Our target is a CBS domain-containing protein from Streptosporangiaceae: MLVREVMTAPVVTVPRTWTATQAVRLLCEKDITAAPVVDESGRMIGIVSEMDLLRGELEADPRAYLHFAAASDARPALEVEEVMTPNVKTVREDTDVLELVELLVTMGMKSVPVVRGDELVGIVSRRDLMRMLAAGGDDADQ

Our starting antibody Fv, numbered sequentially along each chain (H: heavy, L: light; unprefixed residues are the target's): VH: EVKLQESGPSLVKPSQTLSLTCSVTGDSITSTSWSWIRQFPGNRLEYMGFVSQDGSAYYNPSLKSRISITRDTSKNQYYLDLNSVTTEDTAVYYCANHYLDYWGQGTTVTVSS VL: DIELTQSPATLSVTPGNSVSISCRASQSATYPNASLRVFWYQQKSHESPRLLIKYLSQLESGIPSRFSGSGSGTDFTLSINSVETEDLAVYFCQQRVLRRVTFGGGTKLEIK

Backbone model:
Amino acid sequence: MLVREVMTAPVVTVPRTWTATQAVRLLCEKDITAAPVVDESGRMIGIVSEMDLLRGELEADPRAYLHFAAASDARPALEVEEVMTPNVKTVREDTDVLELVELLVTMGMKSVPVVRGDELVGIVSRRDLMRMLAAGGDDADQ
Amino acid sequence: EVKLQESGPSLVKPSQTLSLTCSVTGDSITSTSWSWIRQFPGNRLEYMGFVSQDGSAYYNPSLKSRISITRDTSKNQYYLDLNSVTTEDTAVYYCANHYLDYWGQGTTVTVSS
Amino acid sequence: DIELTQSPATLSVTPGNSVSISCRASQSATYPNASLRVFWYQQKSHESPRLLIKYLSQLESGIPSRFSGSGSGTDFTLSINSVETEDLAVYFCQQRVLRRVTFGGGTKLEIK
């Protein structure tokens, strides 16, 4: 079984210069927990998760979760590239799914982007893997 | 193609305000944040701060009381003002994008009486 | 405050030999993946800095593959395999933690 048979495509991406707020809205609207971050040419430069976005806001301003109207400072918007996880491992679409299991389960990645050469073509989450396992009832004869 | 170009005076007297302009072409200054960096004699680089895509600014704490970074979106320009300069502010001043992958050519500013 | 210390300050090399430049952060940043947000720049005489390596180990487009970056924690390294005469420059490390940007003091590479 190959990665392209279980991956989610097309992939929802976030441009590098989007604000953290725009990324939060997109993740919520699409009901996803992470998205690849892309540069101006469409190449993936990292991945941003809900946790990255929350952690970035809290570290930049510990009061970010509180309403600060009375004590507000002018604060620059964070851009997603500032909070994303760079250097994300990828897999090819023709890779055997067993290598995905190593990345998602053993190495603890939440999502793995899928590429064809330099082109981002999909993403595989732990949820996609769970869906595959739920559908793989071929051991029902046992 | 993004291009940045610094302009302003090359000589400023002590106690005056140093004012520089960065003109940006090939991108809107509202699309990302834009930085000022300076390089002292002897090569040391100092990040000065940035103006964000929403117009708010971040300043290096070492400069906070003296620095202002602003922008004019209609001219696609952003600015550096450094107050109360001394000879220690003599440097090459660069504008650059937020991620420091596009730099201007730099402009040399000498602070001398 | 995190300071970046580069060593050596000056490095002389015969063309064809390989070199490494060290960059050390004065303390570990607590923000996750801070050790991945390390960048290397080359500055030739009378030029602005040019990005070589982004995010610790990613080669910038158009940069020769003889340049590589590595490191972890507080210790970062730029390696140049088989130095060429055109590599004569000053090299800077830079770390970014959210809005904060810090540069190393620079390492001058000379050809002997």
């Amino acid at each position: 079984m190959l990665v392209r048979e279980v991956m989610t495509a097309p992939v929802v991406t976030v441009p590098r210069t989007w604000t953290a707020t725009q990324a939060v809205r997109l993740l919520c609207e699409k009901d996803i927990t992470a998205a690849p971050v892309v540069d101006e040419s469409g190449r993936m430069i990292g991945i941003v998760s809900e946790m990255d976005l929350l952690r970035g806001e809290l570290e930049a301003d510990p009061r970010a979760y509180l309403h600060f109207a009375a004590a507000s400072d002018a604060r620059p918007a964070l851009e997603v590239e500032e909070v994303m996880t760079p250097n994300v491992k990828t897999v090819r679409e023709d890779t055997d799914v067993l290598e995905l299991v190593e990345l998602l389960v053993t190495m603890g990645m939440k999502s793995v982007p899928v590429v064809r050469g330099d082109e981002l073509v999909g993403i595989v989450s732990r949820r996609d893997l769970m869906r595959m396992l739920a559908a793989g009832g071929d051991d029902a004869d046992q | 193609e993004v291009k940045l170009q610094e302009s302003g005076p090359s000589l400023v007297k002590p106690s005056q305000t140093l004012s520089l302009t960065c003109s940006v072409t090939g991108d809107s200054i509202t699309s990302t944040s834009w930085s000022w960096i300076r390089q002292f004699p002897g090569n040391r680089l100092e990040y000065m701060g940035f103006v964000s895509q929403d117009g708010s600014a971040y300043y290096n704490p070492s400069l906070k009381s003296r620095i202002s970074i602003t922008r004019d979106t209609s001219k696609n320009q952003y600015y550096l003002d450094l107050n109360s300069v001394t000879t220690e502010d003599t440097a090459v001043y660069y504008c650059a994008n937020h991620y420091l992958d596009y730099w201007g050519q730099g402009t040399t500013v000498t602070v001398s009486s | 405050d995190i300071e970046l210390t580069q060593s050596p300050a000056t490095l002389s090399v015969t063309p064809g030999n390989s070199v490494s430049i060290s960059c050390r952060a004065s303390q570990s940043a607590t923000y996750p993946n801070a050790s991945l947000r390390v960048f290397w720049y080359q500055q030739k005489s009378h030029e602005s800095p040019r990005l070589l390596i982004k995010y610790l180990s990613q080669l910038e487009s158009g940069i020769p593959s003889r340049f590589s970056g590595s490191g972890s924690g507080t210790d970062f390294t730029l390696s140049i395999n088989s130095v060429e005469t055109e590599d004569l420059a000053v090299y800077f490390c830079q770390q970014r933690v959210l809005r904060r940007v810090t540069f190393g003091g620079g390492t001058k590479l000379e050809i002997k």

Every structure and outcome here is a computed prediction, not a laboratory measurement.

## Candidate 1

We begin with L:Leu36→Val/L:Ser57→Tyr/L:Arg99→Gly. The leucine rests on Pro86, the serine grazes Asn87, and the arginine contacts Pro76 and Leu78. With these edits, predicted binding improves, making this our baseline. The valine keeps Pro86, the glycine's backbone hydrogen-bonds to Glu82, and the tyrosine packs against and hydrogen-bonds to Asn87. That longer reach may help, though we cannot separate the edits.

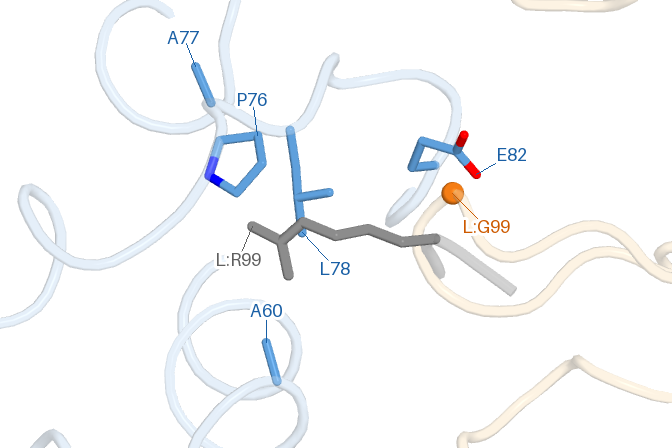
L:Arg99→Gly near Pro76 and Glu82, with the old side chain gray, the new orange and target residues blue. Throughout, dashed lines are the polar contacts of just the one model drawn; the text counts only contacts that most of the models share.

## Candidate 2

Take H:Ser31→Asn/H:Thr32→Asn/L:Thr30→Trp. H:Ser31 hydrogen-bonds to Thr17 through its backbone, H:Thr32 bonds to Glu79, and L:Thr30 brushes Glu59. Honestly, the prediction looks like a step backward. Both asparagines lose those bonds, and the tryptophan finds no stable partner. Small hydroxyl residues may fit better here.

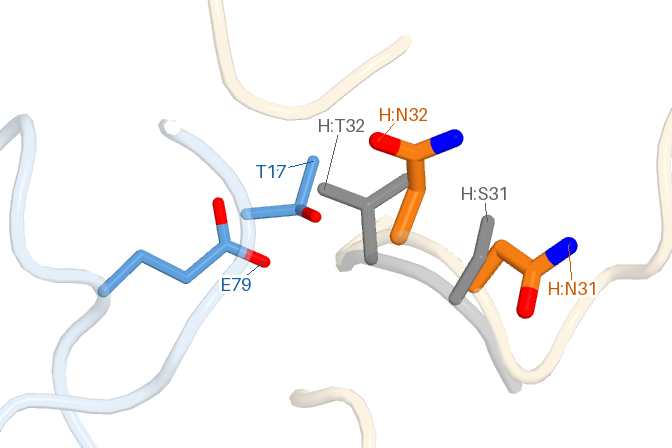
H:Ser31→Asn/H:Thr32→Asn beside Thr17 and Glu79.

## Candidate 3

Next comes H:Ser33→Asn/H:Asp54→Tyr/L:Lys54→Glu. The serine hydrogen-bonds to Glu79 through backbone and side chain, the aspartate skims Ala77, and the framework lysine has no lasting contact. The predicted complex is far looser than the baseline's. No reliable pose emerges, so disrupting the Glu79 bonds is only a suspect.

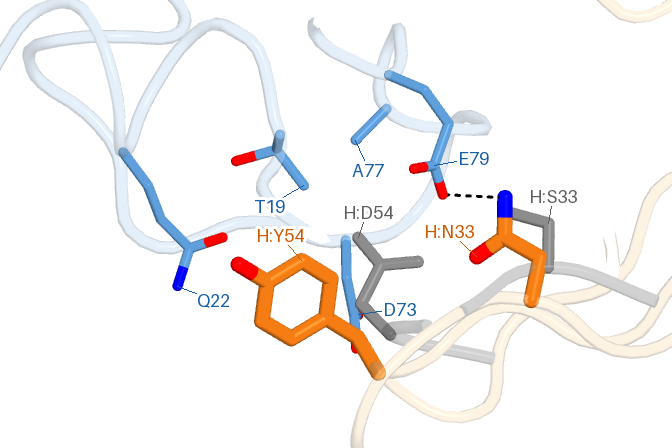
H:Ser33→Asn/H:Asp54→Tyr near Ala77 and Glu79.

## Candidate 4

Consider H:Tyr99→Gln/L:Arg37→Val. The tyrosine hydrogen-bonds to Glu79 and leans on Glu79 and Glu81, while the arginine bonds to the Glu81 and Met84 backbone. This variant's modelled grip is looser than before. Glutamine keeps the Glu79 bond but shifts its packing to Arg16, and valine merely grazes Pro86. Losing the ring or the backbone bonds could explain it.

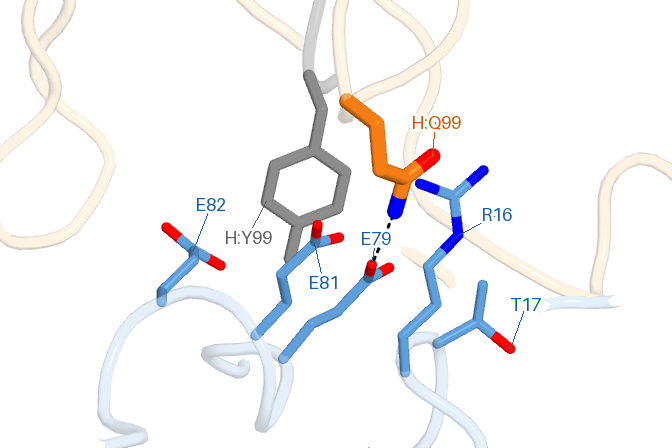
H:Tyr99→Gln among Arg16, Glu79 and Glu81.

## Candidate 5

Now we try H:Ser33→Leu/L:Arg37→Leu/L:Tyr55→Ser. H:Ser33 holds Glu79, L:Arg37 holds the Glu81 and Met84 backbone, and L:Tyr55 spans Glu81, Pro86 and Asn87. The binder's predicted hold is much weaker, and its placement is uncertain. Leucine side chains cannot hydrogen-bond and serine is short, so several anchors probably go at once.

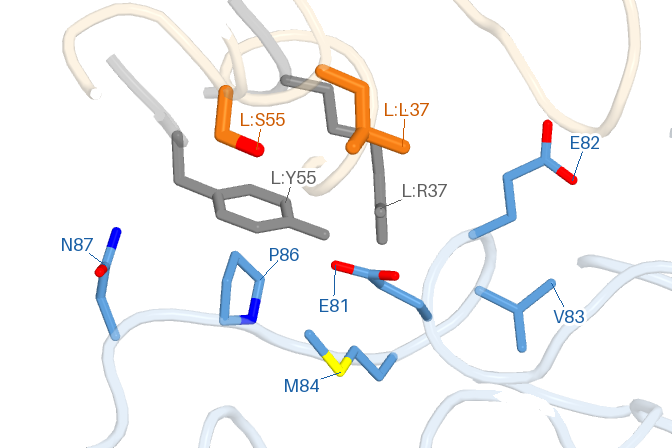
L:Arg37→Leu/L:Tyr55→Ser near Glu81, Met84 and Pro86.

## Candidate 6

In H:His98→Arg/L:Gln58→Glu, the outgoing histidine hydrogen-bonds to Glu82, and the glutamine to Asn87. Once these edits are made, the binder is expected to grip more tightly, so they join the baseline. The glutamate keeps Asn87, while the arginine has no steady partner. The pose shifts, moving L:Arg96's salt bridge from Glu82 to Glu81. These contacts don't readily explain the gain.

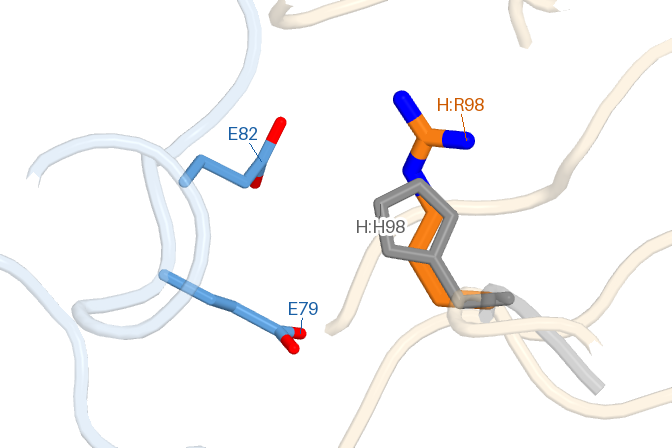
H:His98→Arg near Glu79 and Glu82.

## Candidate 7

We turn to L:Gln27→Tyr/L:Arg96→Trp/L:Leu98→Phe. The glutamine is free, the arginine pairs with Glu81, and the leucine rests on Tyr65. With these edits, binding would probably be badly compromised. There is no trustworthy pose to inspect, but replacing a positive charge with bulk beside an acidic patch is a plausible cause.

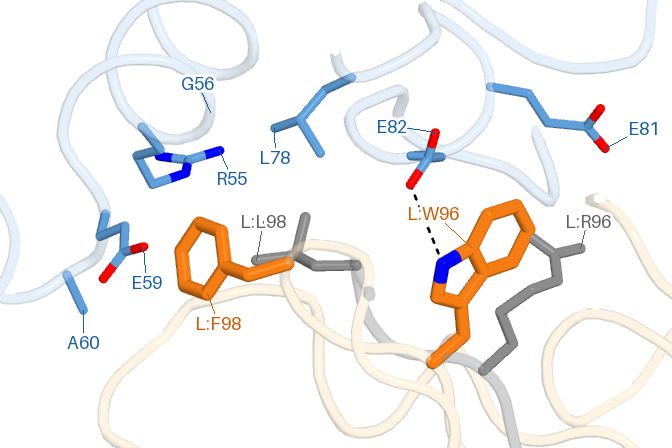
L:Arg96→Trp/L:Leu98→Phe near Glu59, Glu81 and Glu82.

## Candidate 8

L:Val36→Leu/L:Glu58→Gln restores two starting residues. The valine now lacks a regular contact, and the glutamate hydrogen-bonds to Asn87. Frankly, the computed result is a step down. Leucine regains Pro86, and glutamine both bonds and packs with Asn87, but H:Phe50 loses Pro76. The local contacts don't account for the decline.

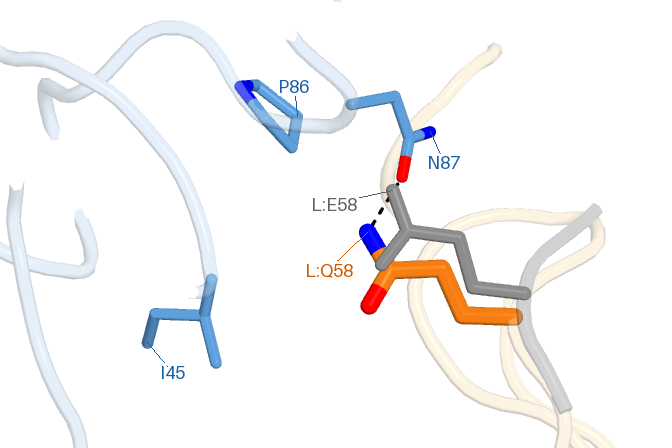
L:Glu58→Gln near Pro86 and Asn87.

## Candidate 9

Here is H:Tyr58→Ser/L:Ser61→Arg/L:Arg96→Asp. The tyrosine lies against Arg75 and Pro76, the serine brushes Arg43, and the arginine bridges to Glu81. The modelled complex is looser than the baseline's. In a shifted pose, H:Ser58 and L:Asp96 lose touch, and L:Arg61 approaches Arg43. Lost packing and mismatched charges probably both contribute.

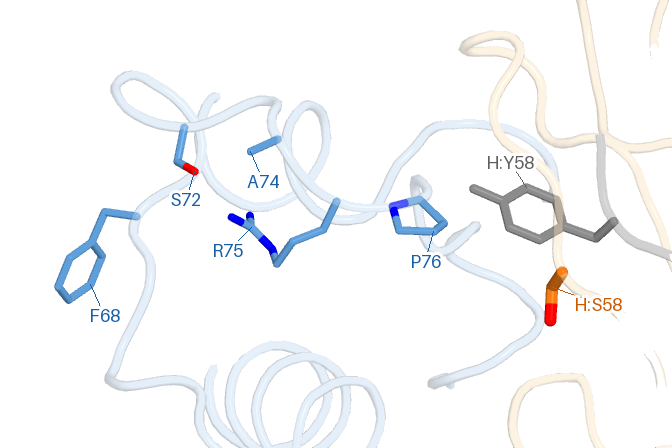
H:Tyr58→Ser beside Arg75 and Pro76.

## Candidate 10

Take H:Tyr58→Asn/L:Ser28→Val/L:Tyr55→Trp. H:Tyr58 covers Arg75 and Pro76, L:Ser28 is unengaged, and L:Tyr55 hydrogen-bonds to Glu81 amid Met84 and Pro86. The predicted grip is looser than before. The pose moves, asparagine keeps only Pro76, and valine stays idle. Tryptophan preserves the packing but loses the Glu81 bond, suggesting that the hydroxyl matters.

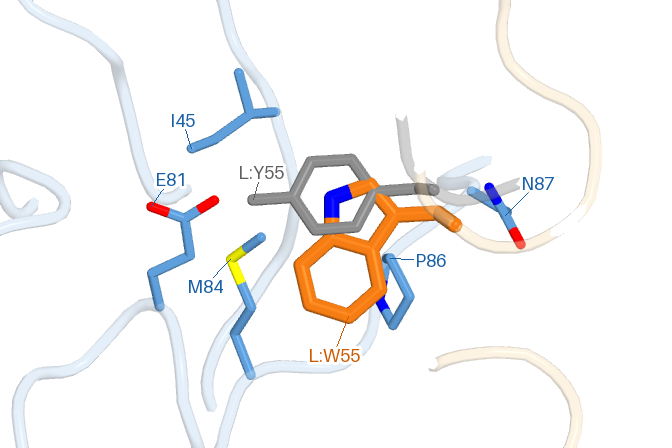
L:Tyr55→Trp among Glu81, Met84 and Pro86.

## Candidate 11

Next is L:Tyr31→Val/L:Glu60→Tyr. The tyrosine lightly touches Arg55, Glu82 and nearby residues, and the glutamate grazes Arg43. The binder's computed hold is far weaker. Valine skims Arg55 and Glu59, the new tyrosine finds no partner, and a pose shift costs H:Tyr99 its packing on Arg16 and Thr17. Faint contacts may help position the binder, though they hardly explain so large a loss.

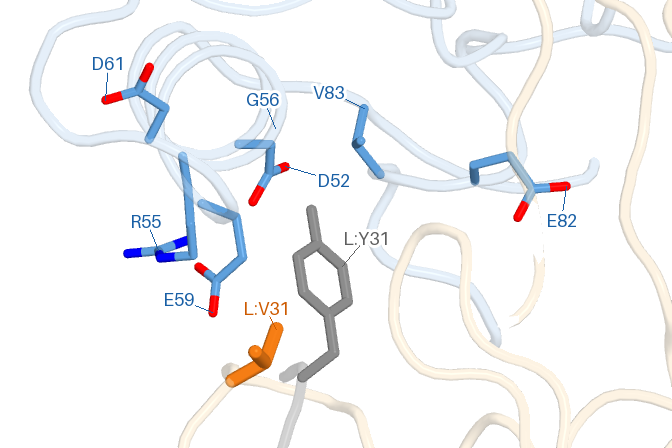
L:Tyr31→Val near Arg55, Glu59 and Glu82.

## Candidate 12

In L:Ser61→Thr/L:Leu98→Val, the serine starts at the fringe of Arg43 and the leucine against Tyr65. Once edited, the binder is expected to grip about as tightly, so the baseline stays. Threonine still brushes Arg43, and valine settles on Ala64. Both sites seem to tolerate similar chemistry.

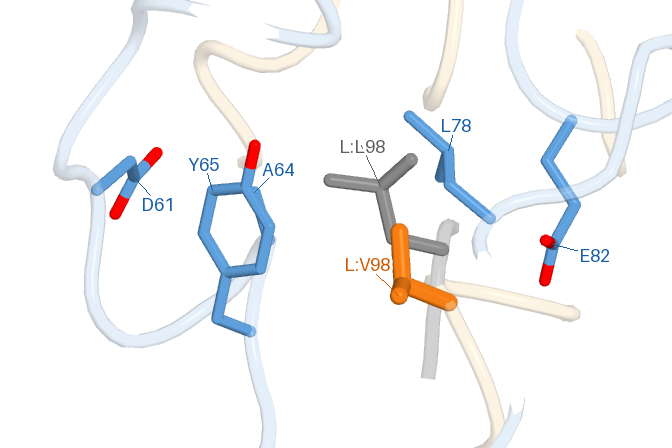
L:Leu98→Val near Ala64 and Tyr65.

## Candidate 13

Consider H:Tyr99→Phe/L:Pro32→Ser/L:Arg37→Tyr. H:Tyr99 hydrogen-bonds to Glu79 and the Arg16 backbone, the proline grazes Arg55, and the arginine bonds to the backbone of Glu81, Glu82 and Met84. Predicted binding is severely compromised. L:Tyr37 keeps those bonds, but phenylalanine loses both of H:Tyr99's, and serine disengages. The pose shifts and L:Arg96 releases Glu81. The missing hydroxyl is a likely contributor.

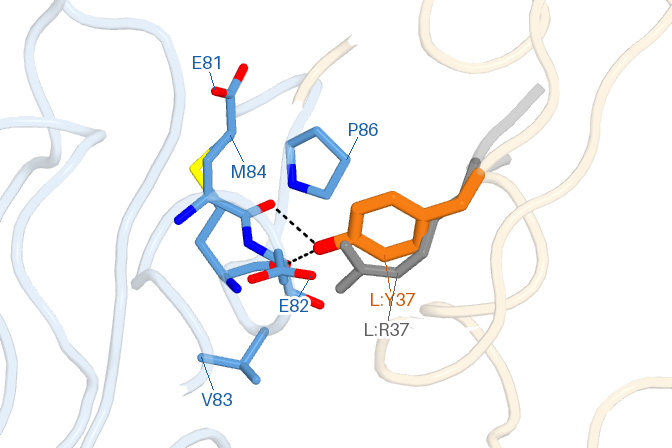
L:Arg37→Tyr beside Glu81, Glu82 and Met84.

## Candidate 14

Now comes H:Tyr58→Phe/L:Gln27→Arg. The tyrosine packs against Arg75 and Pro76, and the glutamine has no regular partner. Honestly, the prediction looks like a wash, and we keep the baseline. Phenylalanine retains both contacts and adds Ala74, while arginine stays free. Here the ring appears to matter more than its hydroxyl.

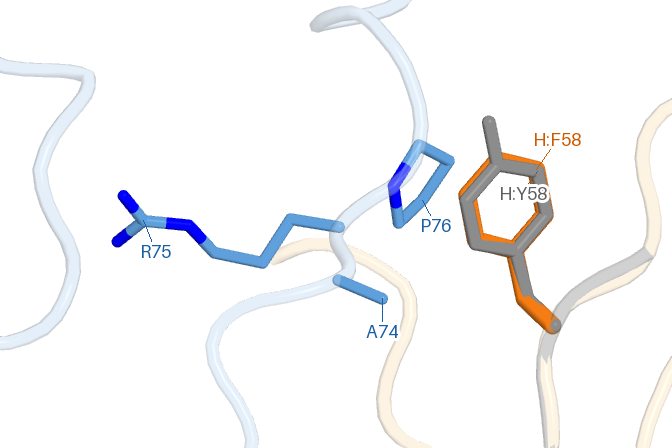
H:Tyr58→Phe near Arg75 and Pro76, with the old binder laid onto the new pose.

## Candidate 15

We try H:Arg98→His/L:Arg96→Lys. H:Arg98 has no stable contact, and L:Arg96 pairs with Glu81. The complex is predicted to be looser than the baseline's. Yet histidine hydrogen-bonds to Glu82, and lysine bridges to Glu81 and Glu82. The contacts don't explain this, although histidine probably brings less positive charge to this acidic surface.

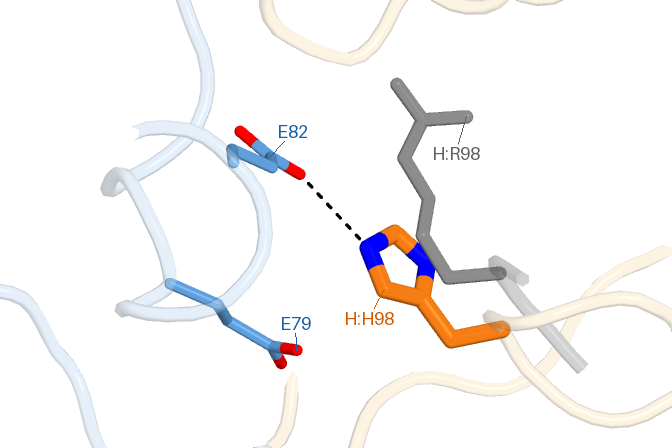
H:Arg98→His near Glu79 and Glu82.

## Candidate 16

Take H:Arg98→Lys/L:Arg37→Tyr/L:Gly99→Arg. H:Arg98 is unpaired, L:Arg37 bonds to the Glu81, Glu82 and Met84 backbone, and the glycine brushes Glu82. The modelled grip is tighter than before, and this becomes the baseline.

In a shifted pose, lysine bridges to Glu79 and Glu82. Tyrosine keeps the Glu81 and Met84 bonds and packs on Pro86. The restored arginine pairs with Glu82 and bonds to the Pro76 and Ala77 backbone. Better charge pairing is a plausible reason, but no edit is isolated, and removing this same arginine was part of an earlier gain.

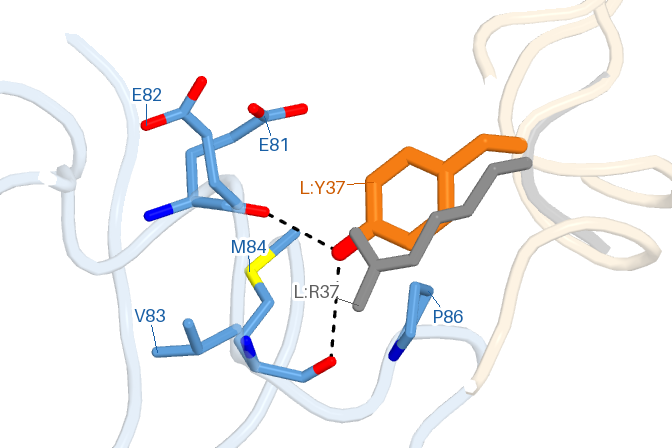
L:Arg37→Tyr near Glu81, Met84 and Pro86.

## What the predictions favor

Candidate 16 is our best design, with a confidently modelled interface and far better predicted binding than the start. It carries H:His98→Lys/L:Leu36→Val/L:Arg37→Tyr/L:Ser57→Tyr/L:Gln58→Glu.

Its sequence is: VH: EVKLQESGPSLVKPSQTLSLTCSVTGDSITSTSWSWIRQFPGNRLEYMGFVSQDGSAYYNPSLKSRISITRDTSKNQYYLDLNSVTTEDTAVYYCANKYLDYWGQGTTVTVSS VL: DIELTQSPATLSVTPGNSVSISCRASQSATYPNASVYVFWYQQKSHESPRLLIKYLYELESGIPSRFSGSGSGTDFTLSINSVETEDLAVYFCQQRVLRRVTFGGGTKLEIK

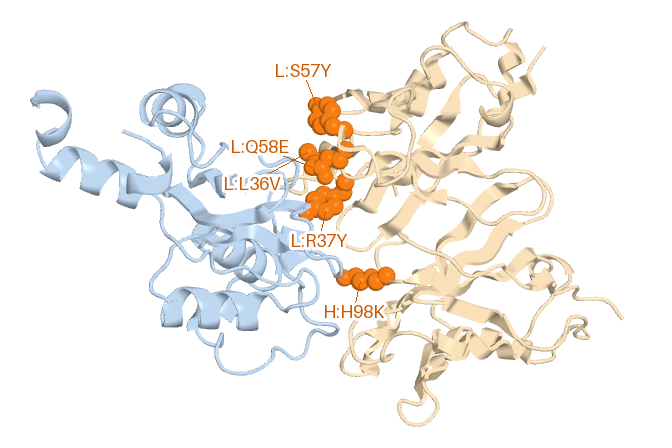
The final complex, with the target pale blue, the binder pale orange and side chains that differ from the start as orange spheres.

Since every candidate combines edits, these preferences are inferences. The predictions favor meeting Glu79, Glu81 and Glu82 with positive charges at H:Lys98, L:Arg96 and L:Arg99, and with hydroxyls at H:Ser33, H:Tyr99 and L:Tyr55. At L:37, they favor a long hydrogen-bond donor, arginine or tyrosine, that reaches the Glu81 and Met84 backbone.

Around that center, Pro76 and Pro86 take packing from residues such as H:Phe50 and L:Val36, and Asn87 takes hydrogen bonds from L:Glu58. A ring at H:58 also seems useful, though it is not among the final pose's main contacts.

The predictions argue against enlarging H:Ser33, replacing H:Tyr99 or L:Tyr55, putting an aliphatic residue at L:37, or removing the positive charge at L:96.